Biochemist: The target is a eukaryotic glutaredoxin, with this sequence: MALLKAKEIVDSNAVVVFSKSYCPFCSKVKKLLAELGASFRAVELDVEGDGSEIQAALAEWTGQRTVPNVFIGGKHIGGCDATTGIHKEGKLVPLLTEAGAVA

The starting antibody Fv, numbered sequentially along each chain, is: VH: EVQLVESGGALVQPGRSLRLSCAASGFTFSDNFMHWVRQAPGKGLEWVSGISDDGGDKGYADSVKGRFTISRDNAKNSLYLQVNSLRAEDTALYYCVKVNADYDPDSGEFFNFDYWGQGTLVTVSS VL: DIVMTQFPLSLPVTPGEPASISCRSSQSLLQDNGASPLDWYLQKPGQSPQLLIYLASNRASGVPDRFSGSGSGTDFTLKISRVEAEDVGVYYCMQVDLKITFGQGTRLEIK

Co-folded model of the target and the binder:
């Protein structure tokens, strides 16, 4: 159930950030995406009733238990350092554009 | 020097409301996540709520969800906790807490609670 | 929620002797990078809590090297190599993996 739910969320949104509302690095990624004008969906695992199950499913599916856990165009990008890293390399905006998250 | 000074705690009857405040100084308040942690008399620590640096993200413990509201005013360097529908089990010393968030090459991104205020006491008694 | 369980709850120690405090989480805290987001705090009598150890094993600034943390996943230990009178207080472990929860505390006392 949780894995199917996570996959459906990822498949139905150009960008997904699995997040926790108290996490500073989740906030950093969300702000970066917003500054770039990207459309994204944040899923706050600490607010979701099934957040623990979703986190476990993401760990099994992607190998990443930590948040932020970022997907662009259905592809697993990684956490805050991975997302900011590909941005530093000039590759984040092209990925967002290809996924249809930015104009 | 980082200082966090809580106020607004009082003795109140069940069902009443209070607004707790925390005045912050000695750091850039608007760059920092802030939290409330409480401690019932003679008991351990319990996380209550957290708020992001711009106030855009808020989190609550299940025990207070729907009754407590965290907020901040970055222009006044102040953190707030509106505590509604108070119950006997909410009796506690309420601490204002500053988040430290950083990066370590070996351990990655992390955060912890590096500074705590002295607390403000809320007593709920009929 | 993740339950954090500490043992012992009360720890009388003779000054100069070592002390060991355990913390167990109900679920693994191990992250993909090998870190565990587990902190230790000390609350001295009449004082607010203060950070001692973060990420299971890193000492916070100003914390004496007689304090050390170890462990990962579900089992964590705080050790004091030689207890001093100023170390008296209640030690709490805290996890930040899913929500934030504390252990029930270990009261360290001089006997």
């Amino acid at each position: 159930m949780a894995l199917l739910k996570a996959k459906e969320i990822v498949d139905s949104n150009a960008v997904v950030v699995f997040s926790k509302s108290y996490c500073p690095f989740c906030s950093k990624v969300k702000k970066l995406l917003a500054e770039l004008g990207a459309s994204f969906r944040a899923v706050e695992l600490d607010v979701e009733g099934d957040g623990s199950e979703i986190q476990a499913a993401l760990a099994e599916w992607t190998g990443q238990r930590t948040v932020p856990n970022v997907f662009i165009g259905g592809k697993h990008i990684g956490g805050c350092d991975a997302t900011t890293g590909i941005h530093k390399e000039g590759k984040l905006v092209p990925l967002l554009t290809e996924a249809g998250a930015v104009a | 020097e980082v200082q966090l000074v809580e106020s607004g705690g009082a003795l109140v009857q069940p069902g009443r409301s209070l607004r707790l405040s925390c005045a912050a100084s000695g750091f850039t308040f608007s760059d920092n996540f802030m939290h409330w942690v409480r401690q019932a008399p003679g008991k351990g620590l319990e996380w209550v709520s957290g708020i992001s640096d711009d106030g855009g993200d808020k989190g609550y413990a299940d025990s207070v969800k729907g009754r407590f509201t965290i907020s901040r005013d970055n222009a006044k360097n102040s953190l707030y906790l509106q505590v509604n529908s108070l119950r006997a089990e909410d009796t506690a010393l309420y601490y204002c807490v500053k988040v430290n968030a950083d990066y370590d090459p070996d351990s990655g991104e992390f955060f912890n609670f590096d500074y705590w205020g002295q607390g403000t006491l809320v007593t709920v008694s009929s | 929620d993740i339950v954090m369980t500490q043992f012992p709850l009360s720890l009388p120690v003779t000054p100069g002797e070592p002390a060991s405090i355990s913390c167990r989480s109900s679920q693994s805290l191990l992250q993909d990078n090998g870190a565990s987001p587990l902190d230790w705090y000390l609350q001295k009598p009449g004082q607010s809590p203060q950070l001692l150890i973060y990420l299971a094993s890193n000492r916070a600034s100003g914390v004496p090297d007689r304090f050390s943390g170890s462990g990962s996943g579900t089992d964590f230990t705080l050790k004091i190599s030689r207890v001093e009178a100023e170390d008296v207080g209640v030690y709490y472990c805290m996890q930040v993996d899913l929500k934030i929860t504390f252990g029930q505390g270990t009261r360290l006392e001089i006997k």

Structural biologist: All the structures and outcomes here are computed predictions, and none is verified by measurement.

Biochemist: If the heavy-chain V99Y variant were made, would it lose grip on the target?

Structural biologist: Yes, its grip is predicted to loosen. In CDR-H3, valine only grazes target P24, while tyrosine packs against it. Some new packing appears elsewhere, but heavy-chain A101, E109 and F111 lose theirs with target F25, C80 and Y22, respectively. The bulky ring probably unsettles its neighbours, so the starting design remains the current lead.

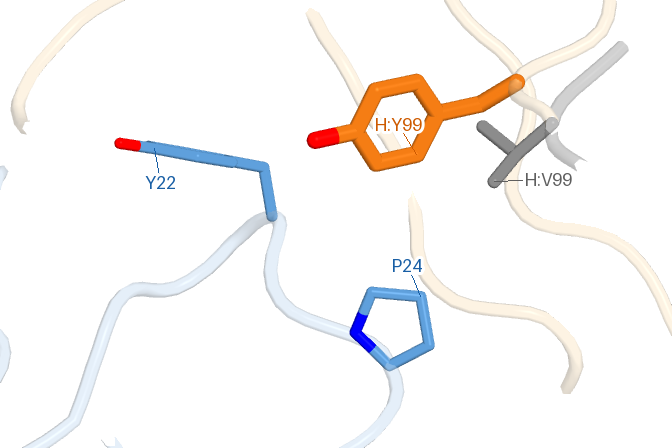
Heavy-chain V99Y near target Y22 and P24, with the old side chain gray, the new one orange and target residues blue. Each close-up shows one of several predicted models, with close polar atoms joined by dashes; a bond that most other predictions lack is treated as absent in the text.

Biochemist: Does heavy-chain H35R with light-chain L98Q make the binder less effective?

Structural biologist: Yes, far less effective, by prediction. Originally, heavy-chain H35 in CDR-H1 brushes target Y22, and light-chain L98 in CDR-L3 rests on target S52. The candidate cannot be placed reliably on the target, so I can neither describe new contacts nor blame one mutation. Both are dropped.

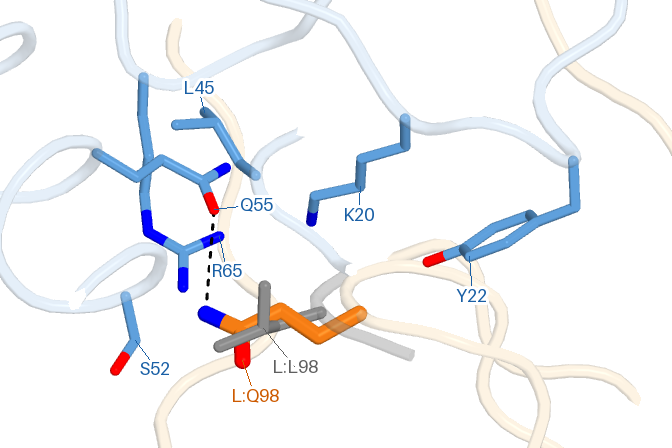
Light-chain L98Q with target K20, Y22, L45 and S52.

Biochemist: True or false: heavy-chain G59H with light-chain L98V binds about as well as the current lead?

Structural biologist: False; it is predicted to bind worse. The CDR-H2 histidine packs against and hydrogen-bonds to target S21, which glycine hardly reaches. The shorter light-chain valine, however, gives up leucine's packing on target S52 and only skims that area. That loss may outweigh the gain, but the effects aren't separated. Neither mutation stays.

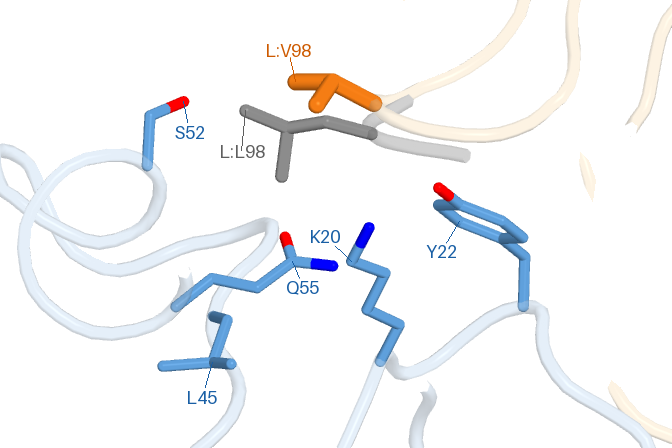
Light-chain L98V with target K20, Y22, S52 and Q55.

Biochemist: Suppose we introduce heavy-chain Y103K. What happens to binding?

Structural biologist: Predicted binding stays put. This CDR-H3 tyrosine has no lasting contact with the target, whereas lysine packs against target D81 and forms a salt bridge. An exposed charge pair may barely repay the cost of shedding water and restraining a flexible side chain. The current lead is unchanged.

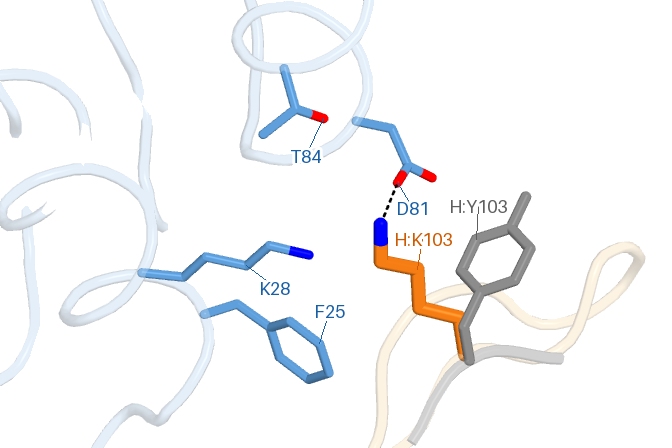
Heavy-chain Y103K near target F25 and D81.

Biochemist: Does light-chain L98M still hold onto the target as well as before?

Structural biologist: Yes, and far better, in the prediction. Leucine packs only against target S52; methionine keeps that contact and extends to target K20, L45 and D46. Its longer, unbranched side chain seems able to follow a surface that branched ones fit poorly. This becomes the current lead.

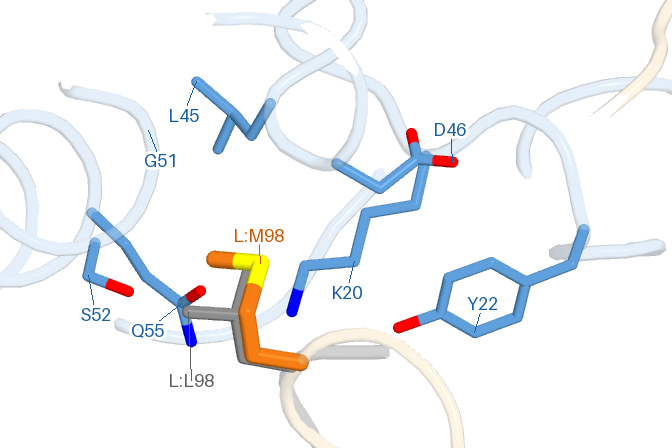
Light-chain L98M among target K20, L45, D46 and S52.

Biochemist: Would heavy-chain D57N with light-chain S28N weaken the grip?

Structural biologist: Yes, the modelled grip loosens greatly. In CDR-H2, asparagine still packs on target S21 but loses aspartate's salt bridge to target K30. The salt bridge from heavy-chain D54 to target K31 also goes, as does the backbone hydrogen bond from light-chain V96 to target Y22. Light-chain position 28, in CDR-L1, just brushes target R65 either way. The lost charge is my main suspect, though it isn't isolated. We keep neither mutation.

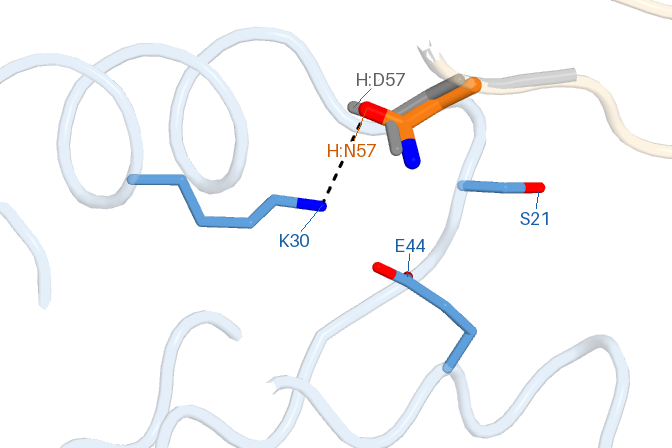
Heavy-chain D57N with target S21, K30 and E44.

Biochemist: Does light-chain V96Y make the binder less effective?

Structural biologist: No, it is expected to be about equally effective. This CDR-L3 residue hydrogen-bonds to target Y22 through its backbone, which tyrosine does just as valine does. The ring adds no contact, and the current lead keeps valine.

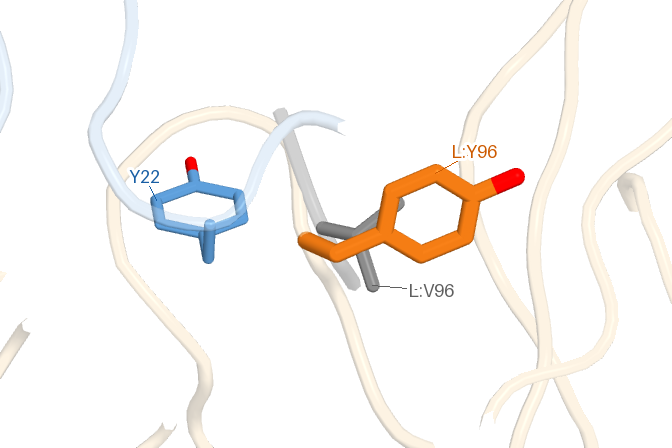
Light-chain V96Y beside target Y22.

Biochemist: Heavy-chain G59S/V99T and the current lead bind about equally. True or false?

Structural biologist: False; the candidate is predicted to bind better. Serine lightly touches target Y22 and D46 as well as S21, which glycine already grazes. Threonine, similar in size to valine, still just brushes target P24. Nearby, heavy-chain E109 gains a hydrogen bond to the backbone of target D81. These small shifts don't clearly explain the gain or show which mutation matters. Both enter the current lead.

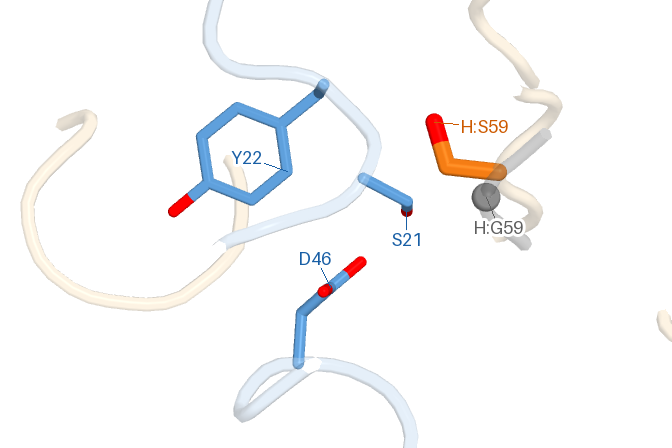
Heavy-chain G59S near target S21, Y22 and D46.

Biochemist: What happens to binding with light-chain D32E?

Structural biologist: Predicted binding increases. In CDR-L1, aspartate already packs on target Q64 and hydrogen-bonds to the backbone of target R65 and T66. Glutamate preserves all that and adds packing and another hydrogen bond with T66. The extra methylene probably gives it the reach this loop needs. It joins the current lead.

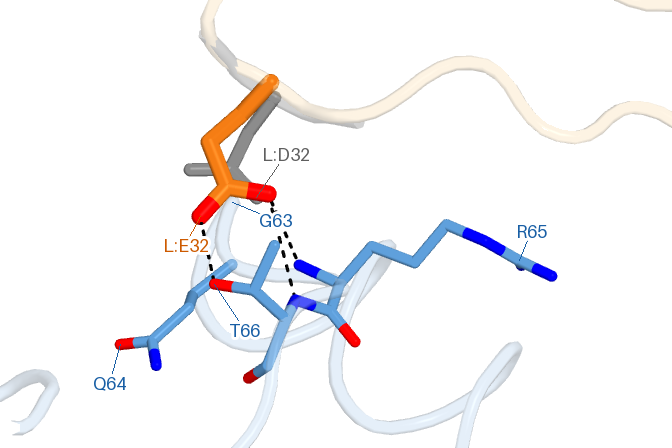
Light-chain D32E against target Q64, R65 and T66.

Biochemist: Does light-chain E32Q hold on just as well?

Structural biologist: Yes, about as well, by prediction. Glutamine reproduces glutamate's packing and hydrogen bonds along the same target loop. That suggests length and hydrogen bonding matter here more than negative charge. The current lead retains glutamate.

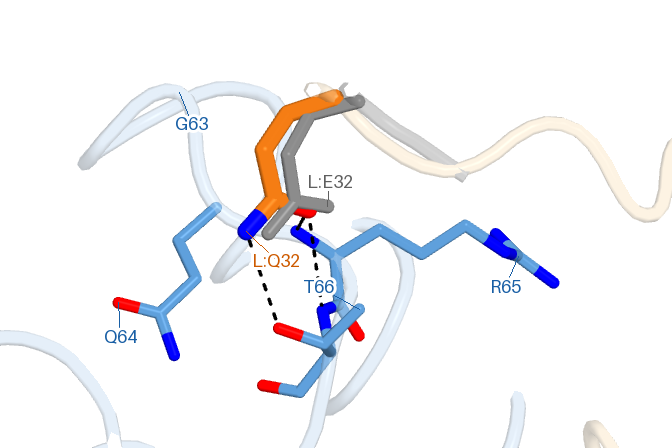
Light-chain E32Q against target Q64, R65 and T66.

Biochemist: Would a light-chain D97K variant lose its grip?

Structural biologist: Yes, the predicted loss is large. This CDR-L3 aspartate forms a salt bridge with target R65 and a hydrogen bond with target Q55, while its backbone bonds to target K20 and Y22. With lysine, no reliable bound arrangement emerges. Putting a positive charge near R65 and K20 plausibly turns attraction into repulsion. Aspartate stays.

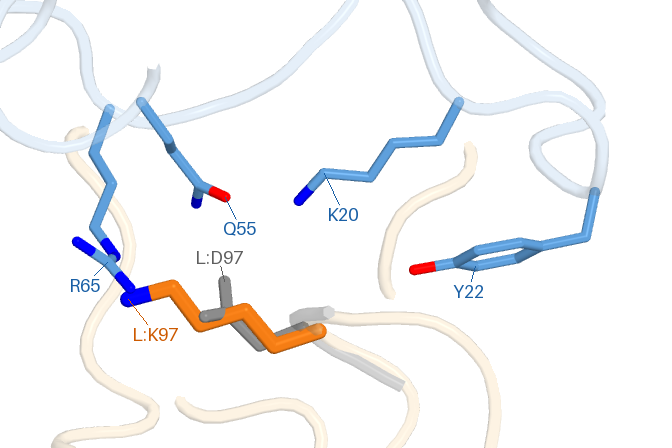
Light-chain D97K, laid onto the earlier design's pose, with target K20, Y22, Q55 and R65.

Biochemist: Is the binder less effective with heavy-chain D57N/Y103S?

Structural biologist: Yes, it is predicted to be much less effective. Asparagine again forfeits the salt bridge to target K30. Serine grazes target F25, where tyrosine now grazes target D81. Despite some new contacts elsewhere, light-chain V96 and I100 lose their hold on target Y22. Both candidates carrying D57N fare badly, which suggests that charge matters even with the acidic target E44 nearby, but each has a second mutation. The current lead stands.

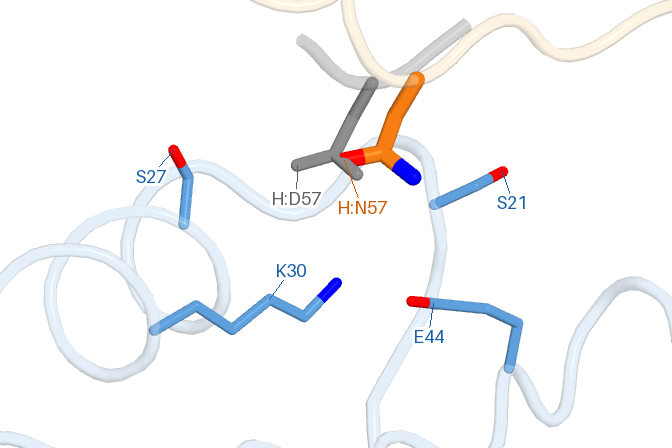
Heavy-chain D57N with target S21, S27, K30 and E44.

Biochemist: True or false: reverting with light-chain M98L leaves binding about the same?

Structural biologist: False; computed binding is worse. In the current lead, methionine packs against target K20, L45, D46 and Q55, while leucine falls back to target S52 alone. This supports the idea that methionine's reach matters, and it stays.

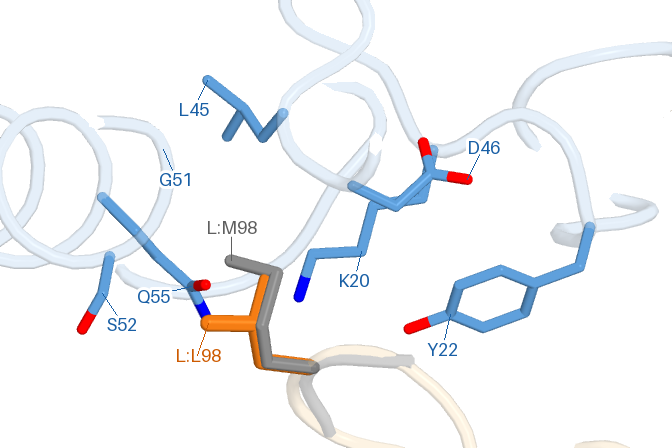
Light-chain M98L among target K20, L45, D46, S52 and Q55.

Biochemist: And if we introduce heavy-chain Y103L?

Structural biologist: Predicted binding decreases sharply. Tyrosine hardly meets target D81, whereas leucine packs onto target P24 and F25. Yet heavy-chain A101 loses its packing on P24, and light-chain V96 and D97 lose their backbone hydrogen bonds to target Y22. Leucine may be drawn to that hydrophobic patch at the expense of the wider fit. We keep tyrosine.

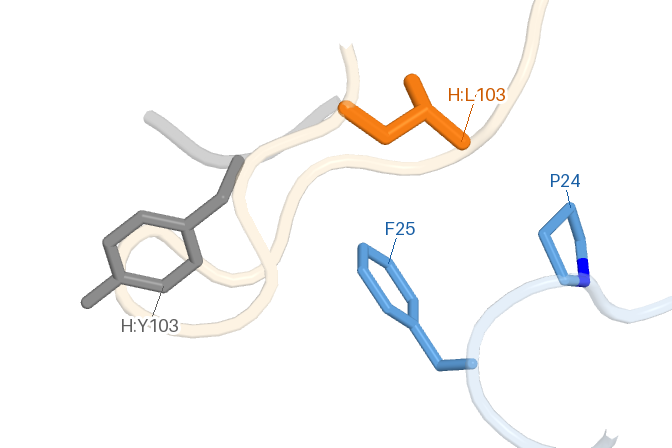
Heavy-chain Y103L near target P24 and F25, with the old binder laid onto the new pose.

Biochemist: Does light-chain S28A/V96F hold on as well as the current lead?

Structural biologist: No, it is predicted to hold on far less well. Alanine loses serine's faint contact with target R65, while phenylalanine keeps the backbone bond to target Y22. A little packing appears elsewhere, but heavy-chain F111 comes off Y22, light-chain Q31 comes off target T66, and light-chain E32 loses its bond to the T66 backbone. Since tyrosine is tolerated at light-chain position 96, bulk alone is a poor explanation, and the cause remains unclear. Neither mutation is kept.

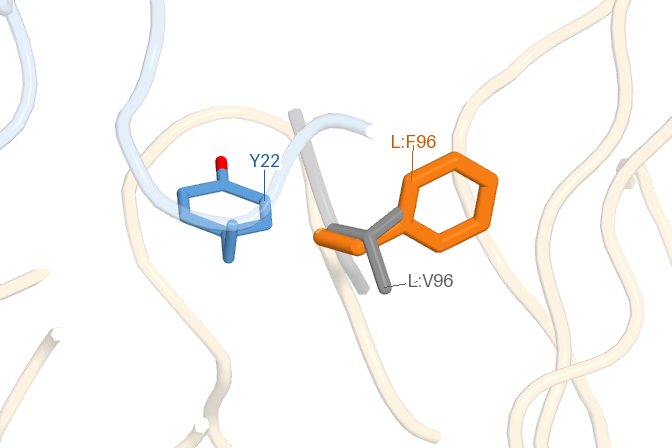
Light-chain V96F beside target Y22.

Biochemist: Which design comes out best overall?

Structural biologist: The one with heavy-chain G59S/V99T and light-chain D32E/L98M. It has a confidently modelled interface and is predicted to bind far better than the start. Its sequence is: VH: EVQLVESGGALVQPGRSLRLSCAASGFTFSDNFMHWVRQAPGKGLEWVSGISDDGGDKSYADSVKGRFTISRDNAKNSLYLQVNSLRAEDTALYYCVKTNADYDPDSGEFFNFDYWGQGTLVTVSS VL: DIVMTQFPLSLPVTPGEPASISCRSSQSLLQENGASPLDWYLQKPGQSPQLLIYLASNRASGVPDRFSGSGSGTDFTLKISRVEAEDVGVYYCMQVDMKITFGQGTRLEIK

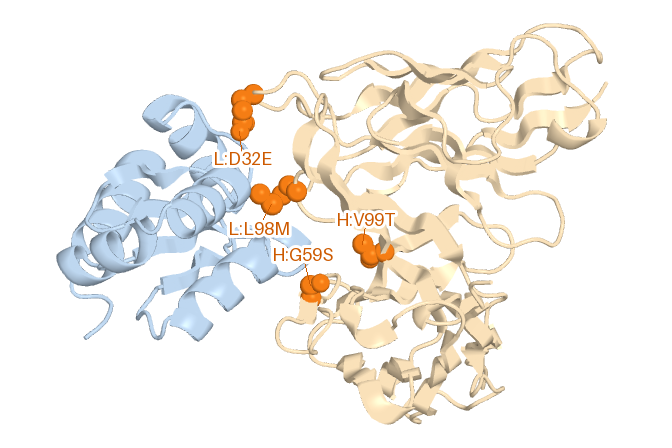
The whole final complex, with the target pale blue, the binder pale orange and side chains that differ from the start as orange spheres.

Biochemist: So what does this target want from a binder?

Structural biologist: The predictions favor preserving the fit around target Y22, P24 and F25. Heavy-chain F33, A101 and F111 and light-chain I100 supply nonpolar packing there, and the backbone of light-chain V96, D97 and K99 hydrogen-bonds to Y22.

They also favor acidic residues facing the target's positive charges: light-chain D97 for R65, heavy-chain D53 and D54 for K31, and probably heavy-chain D57 for K30. Light-chain position 98 does best with long, flexible methionine, and position 32 with glutamate or glutamine, which reach target T66. Small polar residues at heavy-chain positions 59 and 99 help when introduced together.

They argue against a positive charge at light-chain position 97, tyrosine at heavy-chain position 99 and leucine at heavy-chain position 103. In those last two cases, added packing comes with lost contacts elsewhere and weaker predicted binding.